Side-chain replacements in a nanobody against a Cupriavidus DUF2622 protein

The target was a DUF2622 domain-containing protein from an unclassified Cupriavidus, possibly a single domain of it.

Target sequence: MQYLVRVTIHNGTGEEYAALHKQMEAISFHRYVRDGSTGKYSVLPDATYIGERAEDGGSIRDAVSRIAATCAPAKAAPEVFVTLSSGTWWSGLRQAA

Starting nanobody, numbered sequentially along the chain: QVQLVESGGGSVQAGGSLRLSCAASGSSVKDMAMGWYRQAPGKQRELVAAILDNDLTFYADFVKGRFTISRDNAKNTVYLQMNSLKPEDTAVYYCKAVKFDDGDYGIILSYWGQGTQVTVSS

Predicted starting complex, target first:
Amino acid sequence: MQYLVRVTIHNGTGEEYAALHKQMEAISFHRYVRDGSTGKYSVLPDATYIGERAEDGGSIRDAVSRIAATCAPAKAAPEVFVTLSSGTWWSGLRQAA
Amino acid sequence: QVQLVESGGGSVQAGGSLRLSCAASGSSVKDMAMGWYRQAPGKQRELVAAILDNDLTFYADFVKGRFTISRDNAKNTVYLQMNSLKPEDTAVYYCKAVKFDDGDYGIILSYWGQGTQVTVSS
């Protein structure tokens, strides 16, 4: 199943978000999308991630919440939103290197 | 430049055990988020287990408590202990490391090993 995940760390610093991006990548949640027609990658905005996982959405939410809290332990509980994706459309995204 | 070398794969009967090793060089495993992935013929590469900087661990649902990921900082090595192996666990297993770029912590770099074959017979 393809999931889209959006995270907000309250008053999050660049270092806290960088740690989040790193940890999400390590569990197959990518901050980029591939254009099926060109094969090129575009960077998702803010802390938005997309990934293929077999687990249910509640399990994904709980895992991401733990990761985000660990990245910013002195901050309020992170905001985590998880939804199934059946298709993606975008504009204005920065092209990944 | 990070290099990852997997070992410990092989053939085993169903119900058996294997321990995979991923030896890293070029960076310390304590500074990287590490993971094991697998790819069976005709399938996409899928996450098996991950161990993060703070030793927080994650497992795919199909693991069902059978596998354990661990890190040995002194040996600069990450392990996957695989117990109660099933024929459906047959795949090439890859180690992945994720770290910050040395010059720009906003850049995330990923490194892959060459893989080790695991074959589980009925």

All structures and binding effects here were computed, and none has been checked by experiment.

The first trial made the replacement Phe100→His in the binder's CDR3, where the phenyl ring rested against the target's helical residues Ala18 and Lys22. Predicted binding was stronger, and this variant became the parent sequence. His100 touched the same residues, so the contacts did not explain the gain. A smaller, more polar ring may simply have been more comfortable beside a charged lysine.

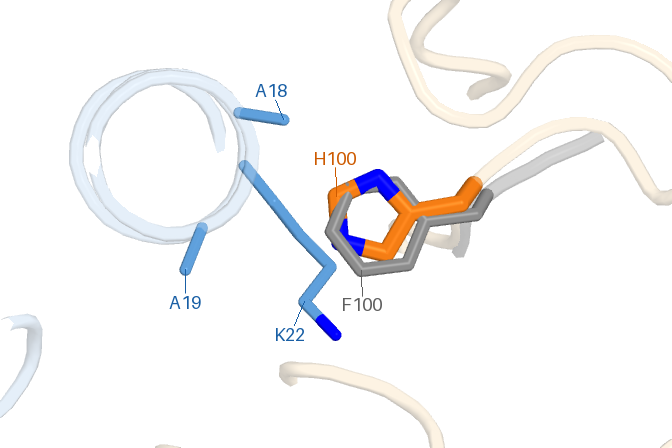
Phe100→His beside target Ala18, Ala19 and Lys22, with the old side chain in gray, the new one in orange and target residues in blue. These views use one predicted model apiece and draw its polar contacts as dashes; the description keeps to bonds found in a majority of the models.

Trial 2 tested Asp31→Tyr in CDR1, at a residue with a backbone hydrogen bond to the target's Lys22. Predicted affinity was about level with the parent sequence, so Asp31 stayed. Tyr31 lost the bond and only grazed Lys22, suggesting that this contact contributed little.

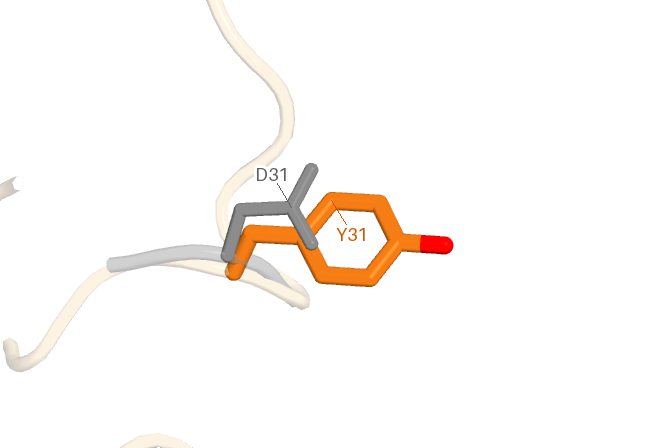
Asp31→Tyr, with no target residue near enough to be drawn.

Trial 3 combined Tyr59→Asn in CDR2 with Lys96→Asn in CDR3. Tyr59 had only brushed the target's Glu55, while Lys96 formed a salt bridge with the target's Glu25 and a hydrogen bond to its backbone. The predicted effect was negative, and neither replacement was kept. Asn59 remained marginal, and Asn96 made no lasting contact. The binder's Asp31 bond to Lys22 disappeared, its Tyr37 went from hydrogen bonding with target Ser28 to merely leaning on it, and its Asp61 approached the like-charged target Asp56. Losing the salt bridge was the likeliest cause, although neither replacement was tested alone.

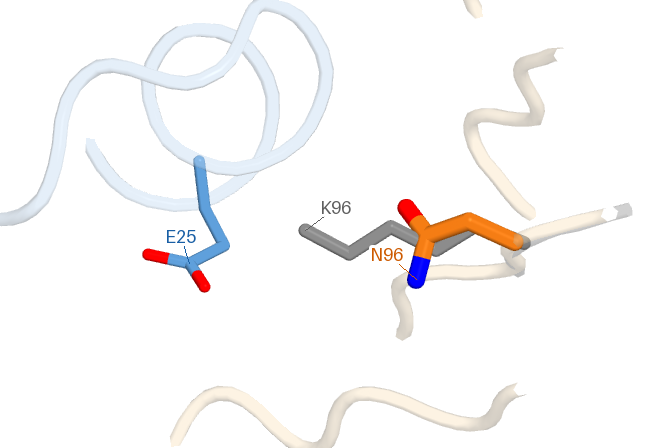
Lys96→Asn with target Glu25.

In trial 4 the replacement was Ile108→Lys, at a CDR3 position lying against His21, Lys22 and Glu25 of the target helix. Predicted affinity fell, and Ile108 was retained. The modeled pose shifted: Lys108 met the target's C-terminal Ala97, and the binder's Ile107 reached target Tyr32 and Tyr41. Meanwhile, His100 lost target Lys22 and Tyr105 lost target Glu15. A positive charge was probably unwelcome next to Lys22, even with Glu25 nearby.

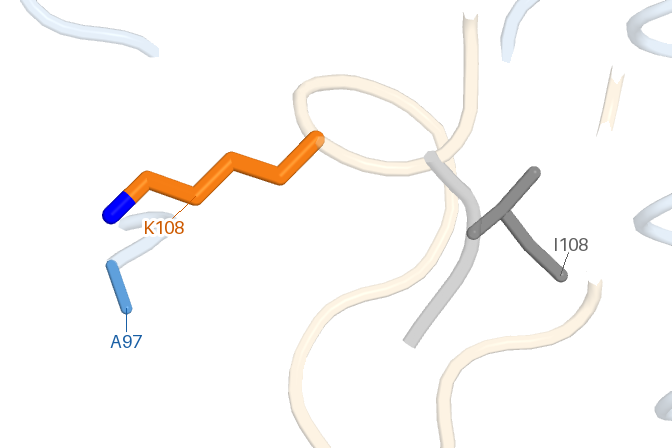
Ile108→Lys with target Ala97, the old binder being superimposed on the new pose.

Trial 5 introduced Tyr105→Asn in CDR3, where the tyrosine covered the target's Glu15 and Ala18. The replacement was computed to be roughly neutral and was not adopted. Asn105 kept only the Ala18 contact, so a large ring at this end of the helix seemed dispensable.

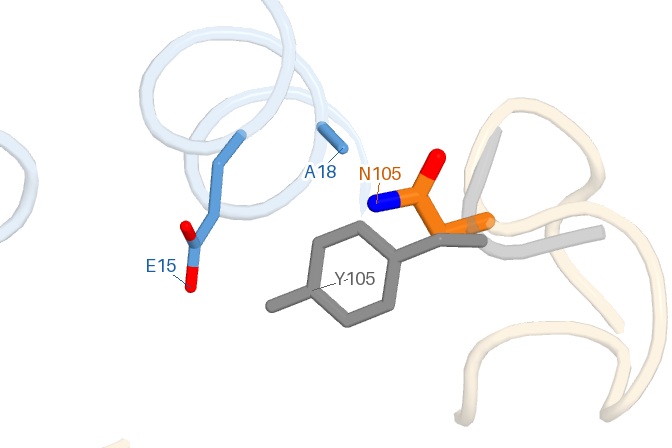
Tyr105→Asn with target Glu15 and Ala18.

Trial 6 paired Tyr59→Met with Ser110→Asp in CDR3. The old residues had made only glancing contact with the target, at Glu55 and Glu25 respectively. The pair was computed to be unfavorable and was dropped. Met59 stayed at the fringe, but Asp110 pressed against Glu25, and the binder's Asp61 lost its backbone hydrogen bond to Glu55. Repulsion between Asp110 and Glu25 was a plausible cause. However, both this trial and trial 3 removed Tyr59, so a role for that tyrosine could not be excluded.

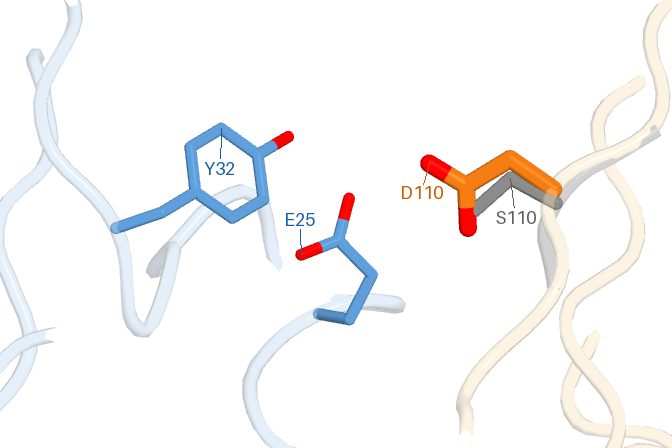
Ser110→Asp with target Glu25 and Tyr32.

Trial 7 made the replacement Leu52→Met in CDR2, where leucine sat against the target's Gln23 and Ile67. Predicted binding was essentially unchanged, leaving Leu52 in place. Met52 kept Gln23 and traded Ile67 for Ala26, while the binder's Thr57 gained a backbone hydrogen bond to target Arg66. The site apparently accepted another flexible hydrophobic side chain of similar size.

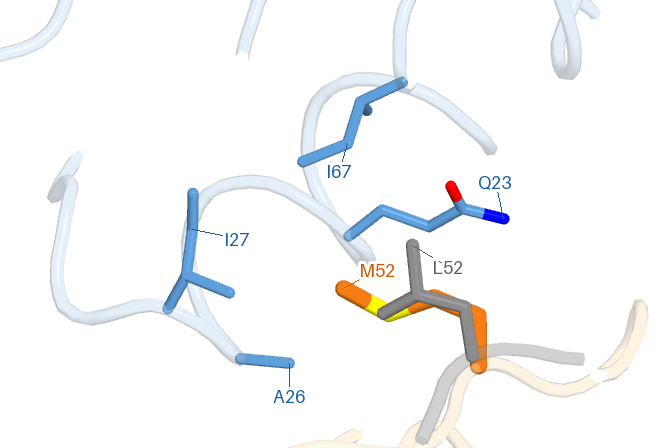
Leu52→Met among target Gln23, Ala26, Ile27 and Ile67.

For trial 8, Ala50→Ile altered a CDR2 residue that lay just within reach of the target's Ala26 and Ile27. Predicted binding was far weaker, and the variant was discarded. No reliable pose emerged, so there were no new contacts to interpret. The alanine probably occupied a tight space where a branched side chain would crowd the target or neighboring binder residues. A residue with little contact is not necessarily one with room to grow.

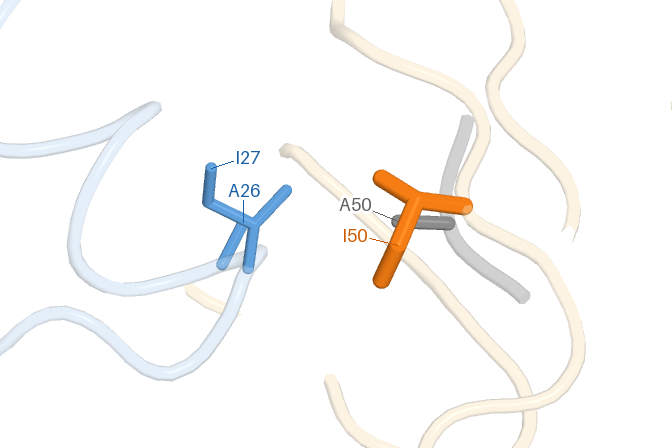
Ala50→Ile with target Ala26 and Ile27.

Trial 9 returned to CDR3 with His100→Asp, replacing the ring that lay on target Ala18 and Lys22. The predicted effect was negative, so histidine remained. Asp100 hardly reached either residue and formed no salt bridge with the lysine. Since phenylalanine and histidine both covered this patch, a ring's reach and flat surface seemed more useful here than an opposite charge.

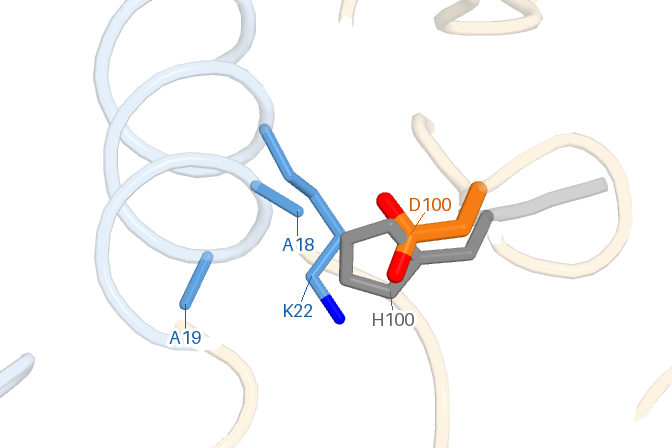
His100→Asp with target Ala18, Ala19 and Lys22.

Trial 10 tried Ile108→Val at the position contacting target His21, Lys22 and Glu25. Predicted affinity held about steady, and the parent sequence stood. Val108 preserved those contacts, and the binder's Ser110 gained a hydrogen bond to Glu25. Isoleucine's extra carbon did not appear to be needed.

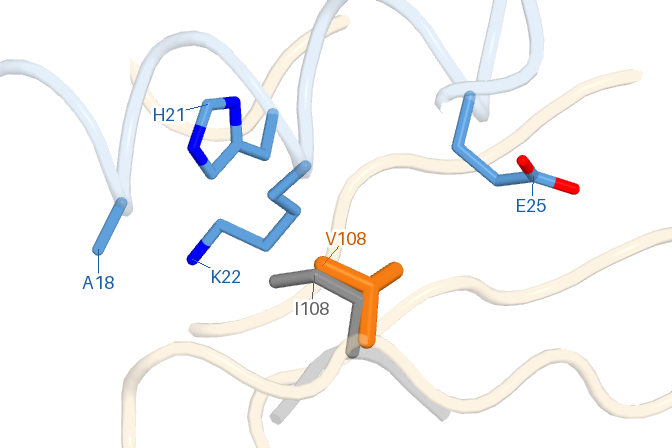
Ile108→Val with target Ala18, His21, Lys22 and Glu25.

Trial 11 put Ile108→Thr against the same stretch of target helix. By the score, this variant was on a par with the parent sequence, and it was not carried forward. Thr108 touched His21 and Lys22 but no longer Glu25. A small polar group was seemingly tolerable on this mostly polar surface.

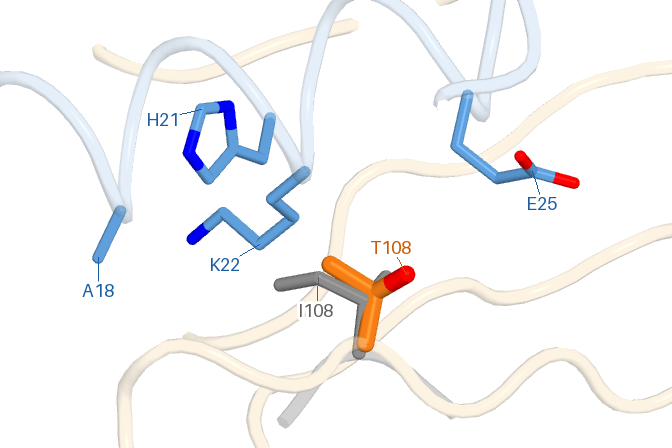
Ile108→Thr with target Ala18, His21, Lys22 and Glu25.

In trial 12, Ile108→Leu changed the branching of that same side chain. The predicted effect was negligible, and isoleucine stayed. Leu108 retained the contacts with target His21, Lys22 and Glu25. Taken together, the variants suggested that exact shape mattered little among modest, uncharged residues, whereas lysine's length or charge was a problem.

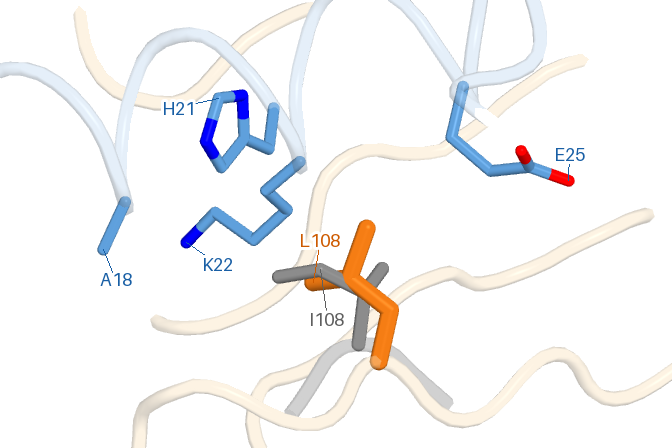
Ile108→Leu with target Ala18, His21, Lys22 and Glu25.

Trial 13 tested Leu52→Glu, at the CDR2 residue touching target Gln23 and Ile67. Predicted affinity fell sharply, and the replacement was rejected. The complex could not be modeled with confidence. Because methionine had been tolerated, the likely trouble was burying a carboxylate beside Ile67, stripped of water and without a compensating charge.

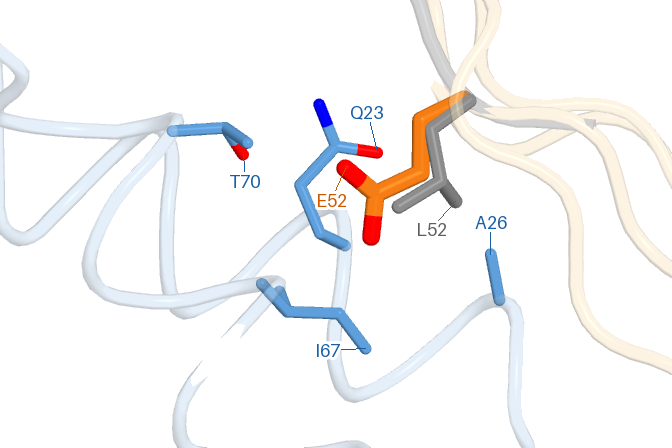
Leu52→Glu with target Gln23, Ala26, Ile67 and Thr70, the variant being superimposed on the earlier design's pose.

Trial 14 made the replacement Asp53→Ile in CDR2. The aspartate had a salt bridge to the target's Lys22 and a hydrogen bond to Gln23. Predicted binding was weaker, so the parent sequence was unchanged. Ile53 lay against both residues and had a backbone hydrogen bond to Gln23. Elsewhere, the binder's His100 gained a hydrogen bond to the backbone of target Ala18, and Asp61 lost its backbone bond to target Glu55. In this variant, the new contacts apparently did not make up for the salt bridge.

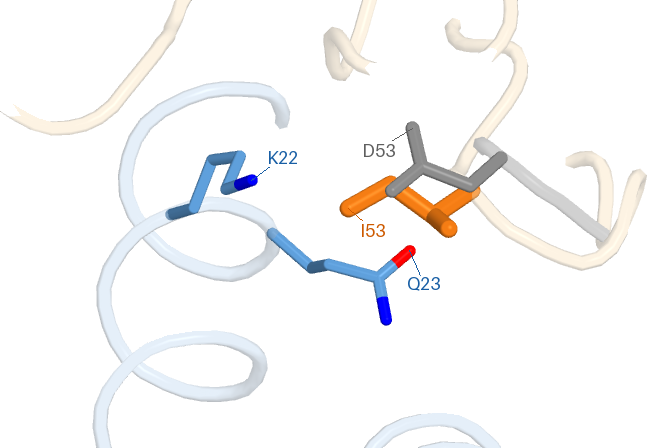
Asp53→Ile with target Lys22 and Gln23.

Trial 15 introduced Phe58→Leu in CDR2, where the ring touched the target's Ile27, Arg53 and Ala63. The replacement was computed to be favorable and joined His100 in the parent sequence. Leu58 kept Ile27 and Ala63, gave up Arg53 and reached Ile67. The binder's framework Tyr37 also gained a hydrogen bond to the backbone of target Ser28. Leucine probably nestled into the aliphatic patch between the target's helices better than a rigid, flat ring did.

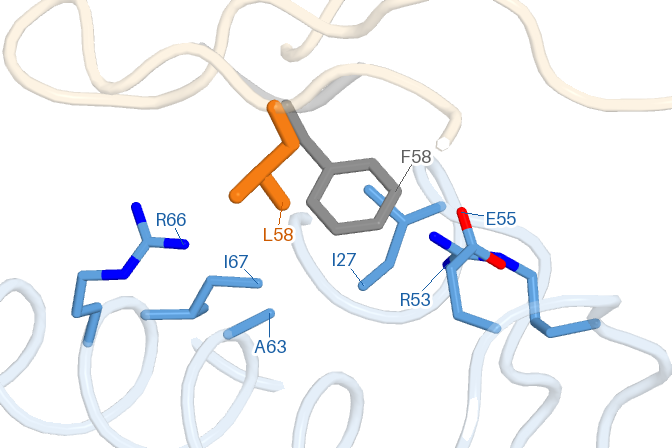
Phe58→Leu among target Ile27, Arg53, Glu55, Ala63, Arg66 and Ile67.

Trial 16 combined Asp53→Leu with Gly106→Gln in CDR3. Asp53 had its salt bridge to target Lys22 and both hydrogen bonded with and rested on Gln23, while Gly106 had no persistent target contact. Predicted affinity rose, and both replacements entered the parent sequence. Leu53 lost the salt bridge but kept a backbone hydrogen bond to Gln23 and reached target Thr70 and Cys71. Gln106 hydrogen bonded to the backbone of target Gly14. The binder's Ala33 and Asn54 also settled against Gln23 and Thr70 respectively. Leucine may have repaid the lost salt bridge by reaching a surface that isoleucine had not. Still, Gln106 could have supplied the gain, and Leu58 was now present too, so Leu53 could not be credited alone.

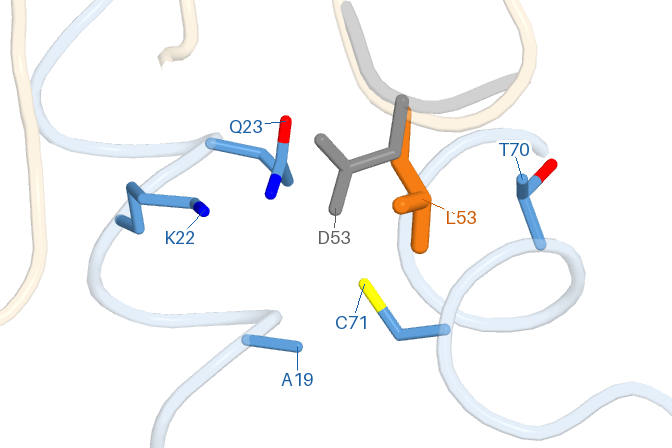
Asp53→Leu with target Ala19, Lys22, Gln23, Thr70 and Cys71.

Trial 17 tested Asn54→Thr in CDR2, where asparagine lay against the target's Thr70. The predicted effect was strongly negative, and Asn54 was kept. Thr54 scarcely met Thr70, and Leu53 moved off Thr70 and Cys71 toward Lys22 and Gln23. The binder's Leu56 picked up target Arg66, while Gln106 lost its bond to Gly14. Asparagine can adopt turn conformations that suit beta-branched threonine poorly, so the replacement may have reshaped the loop and disturbed contacts well beyond its own.

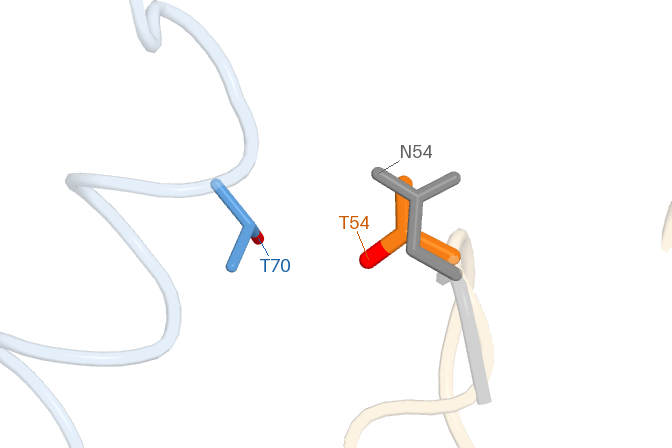
Asn54→Thr with target Thr70.

The best design overall was the one from trial 16, carrying Asp53→Leu, Phe58→Leu, Phe100→His and Gly106→Gln. Its predicted binding was far stronger than that of the starting nanobody, and its interface was modeled with confidence.

Final sequence: QVQLVESGGGSVQAGGSLRLSCAASGSSVKDMAMGWYRQAPGKQRELVAAILLNDLTLYADFVKGRFTISRDNAKNTVYLQMNSLKPEDTAVYYCKAVKHDDGDYQIILSYWGQGTQVTVSS

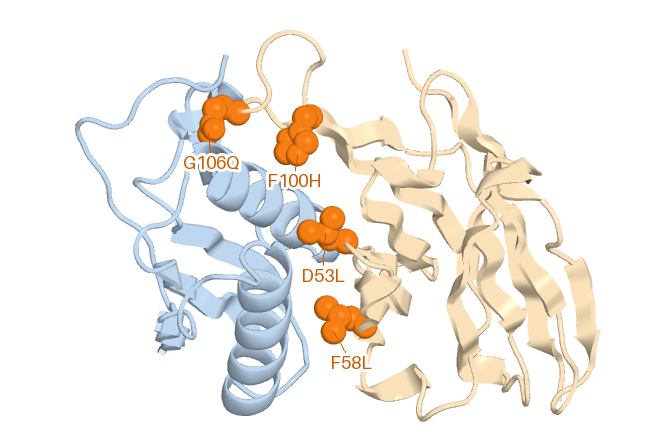
The whole final complex, with the target in pale blue, the binder in pale orange and the side chains that differ from the start as orange spheres.

For this target, the predictions favored hydrophobic CDR2 side chains over the patch formed by target Ile27, Ala63 and Ile67: leucine at binder position 58, and leucine or methionine at 52. They also favored keeping a small residue at 50 and asparagine at 54, beside target Thr70. Leu53 and Gln106, reaching target Thr70 and Cys71 and the Gly14 backbone respectively, were supported only as a pair.

Along the helix bearing target Ala18, Lys22 and Glu25, the models preferred histidine at binder position 100 and a modest, uncharged side chain at 108. Lys96 appeared worth preserving for its salt bridge to Glu25, though it was never changed alone. Framework Tyr37 and Leu47 contacted the target's Ala26 to Ser28 stretch but were never varied, while positions 31 and 105 tolerated the replacements tried.

The largest predicted losses came from bulk at binder position 50, a negative charge at 52 and threonine at 54. The predictions also argued against aspartate at 100, lysine at 108, isoleucine at 53 and, less certainly, an acidic residue at 110 facing the target's Glu25.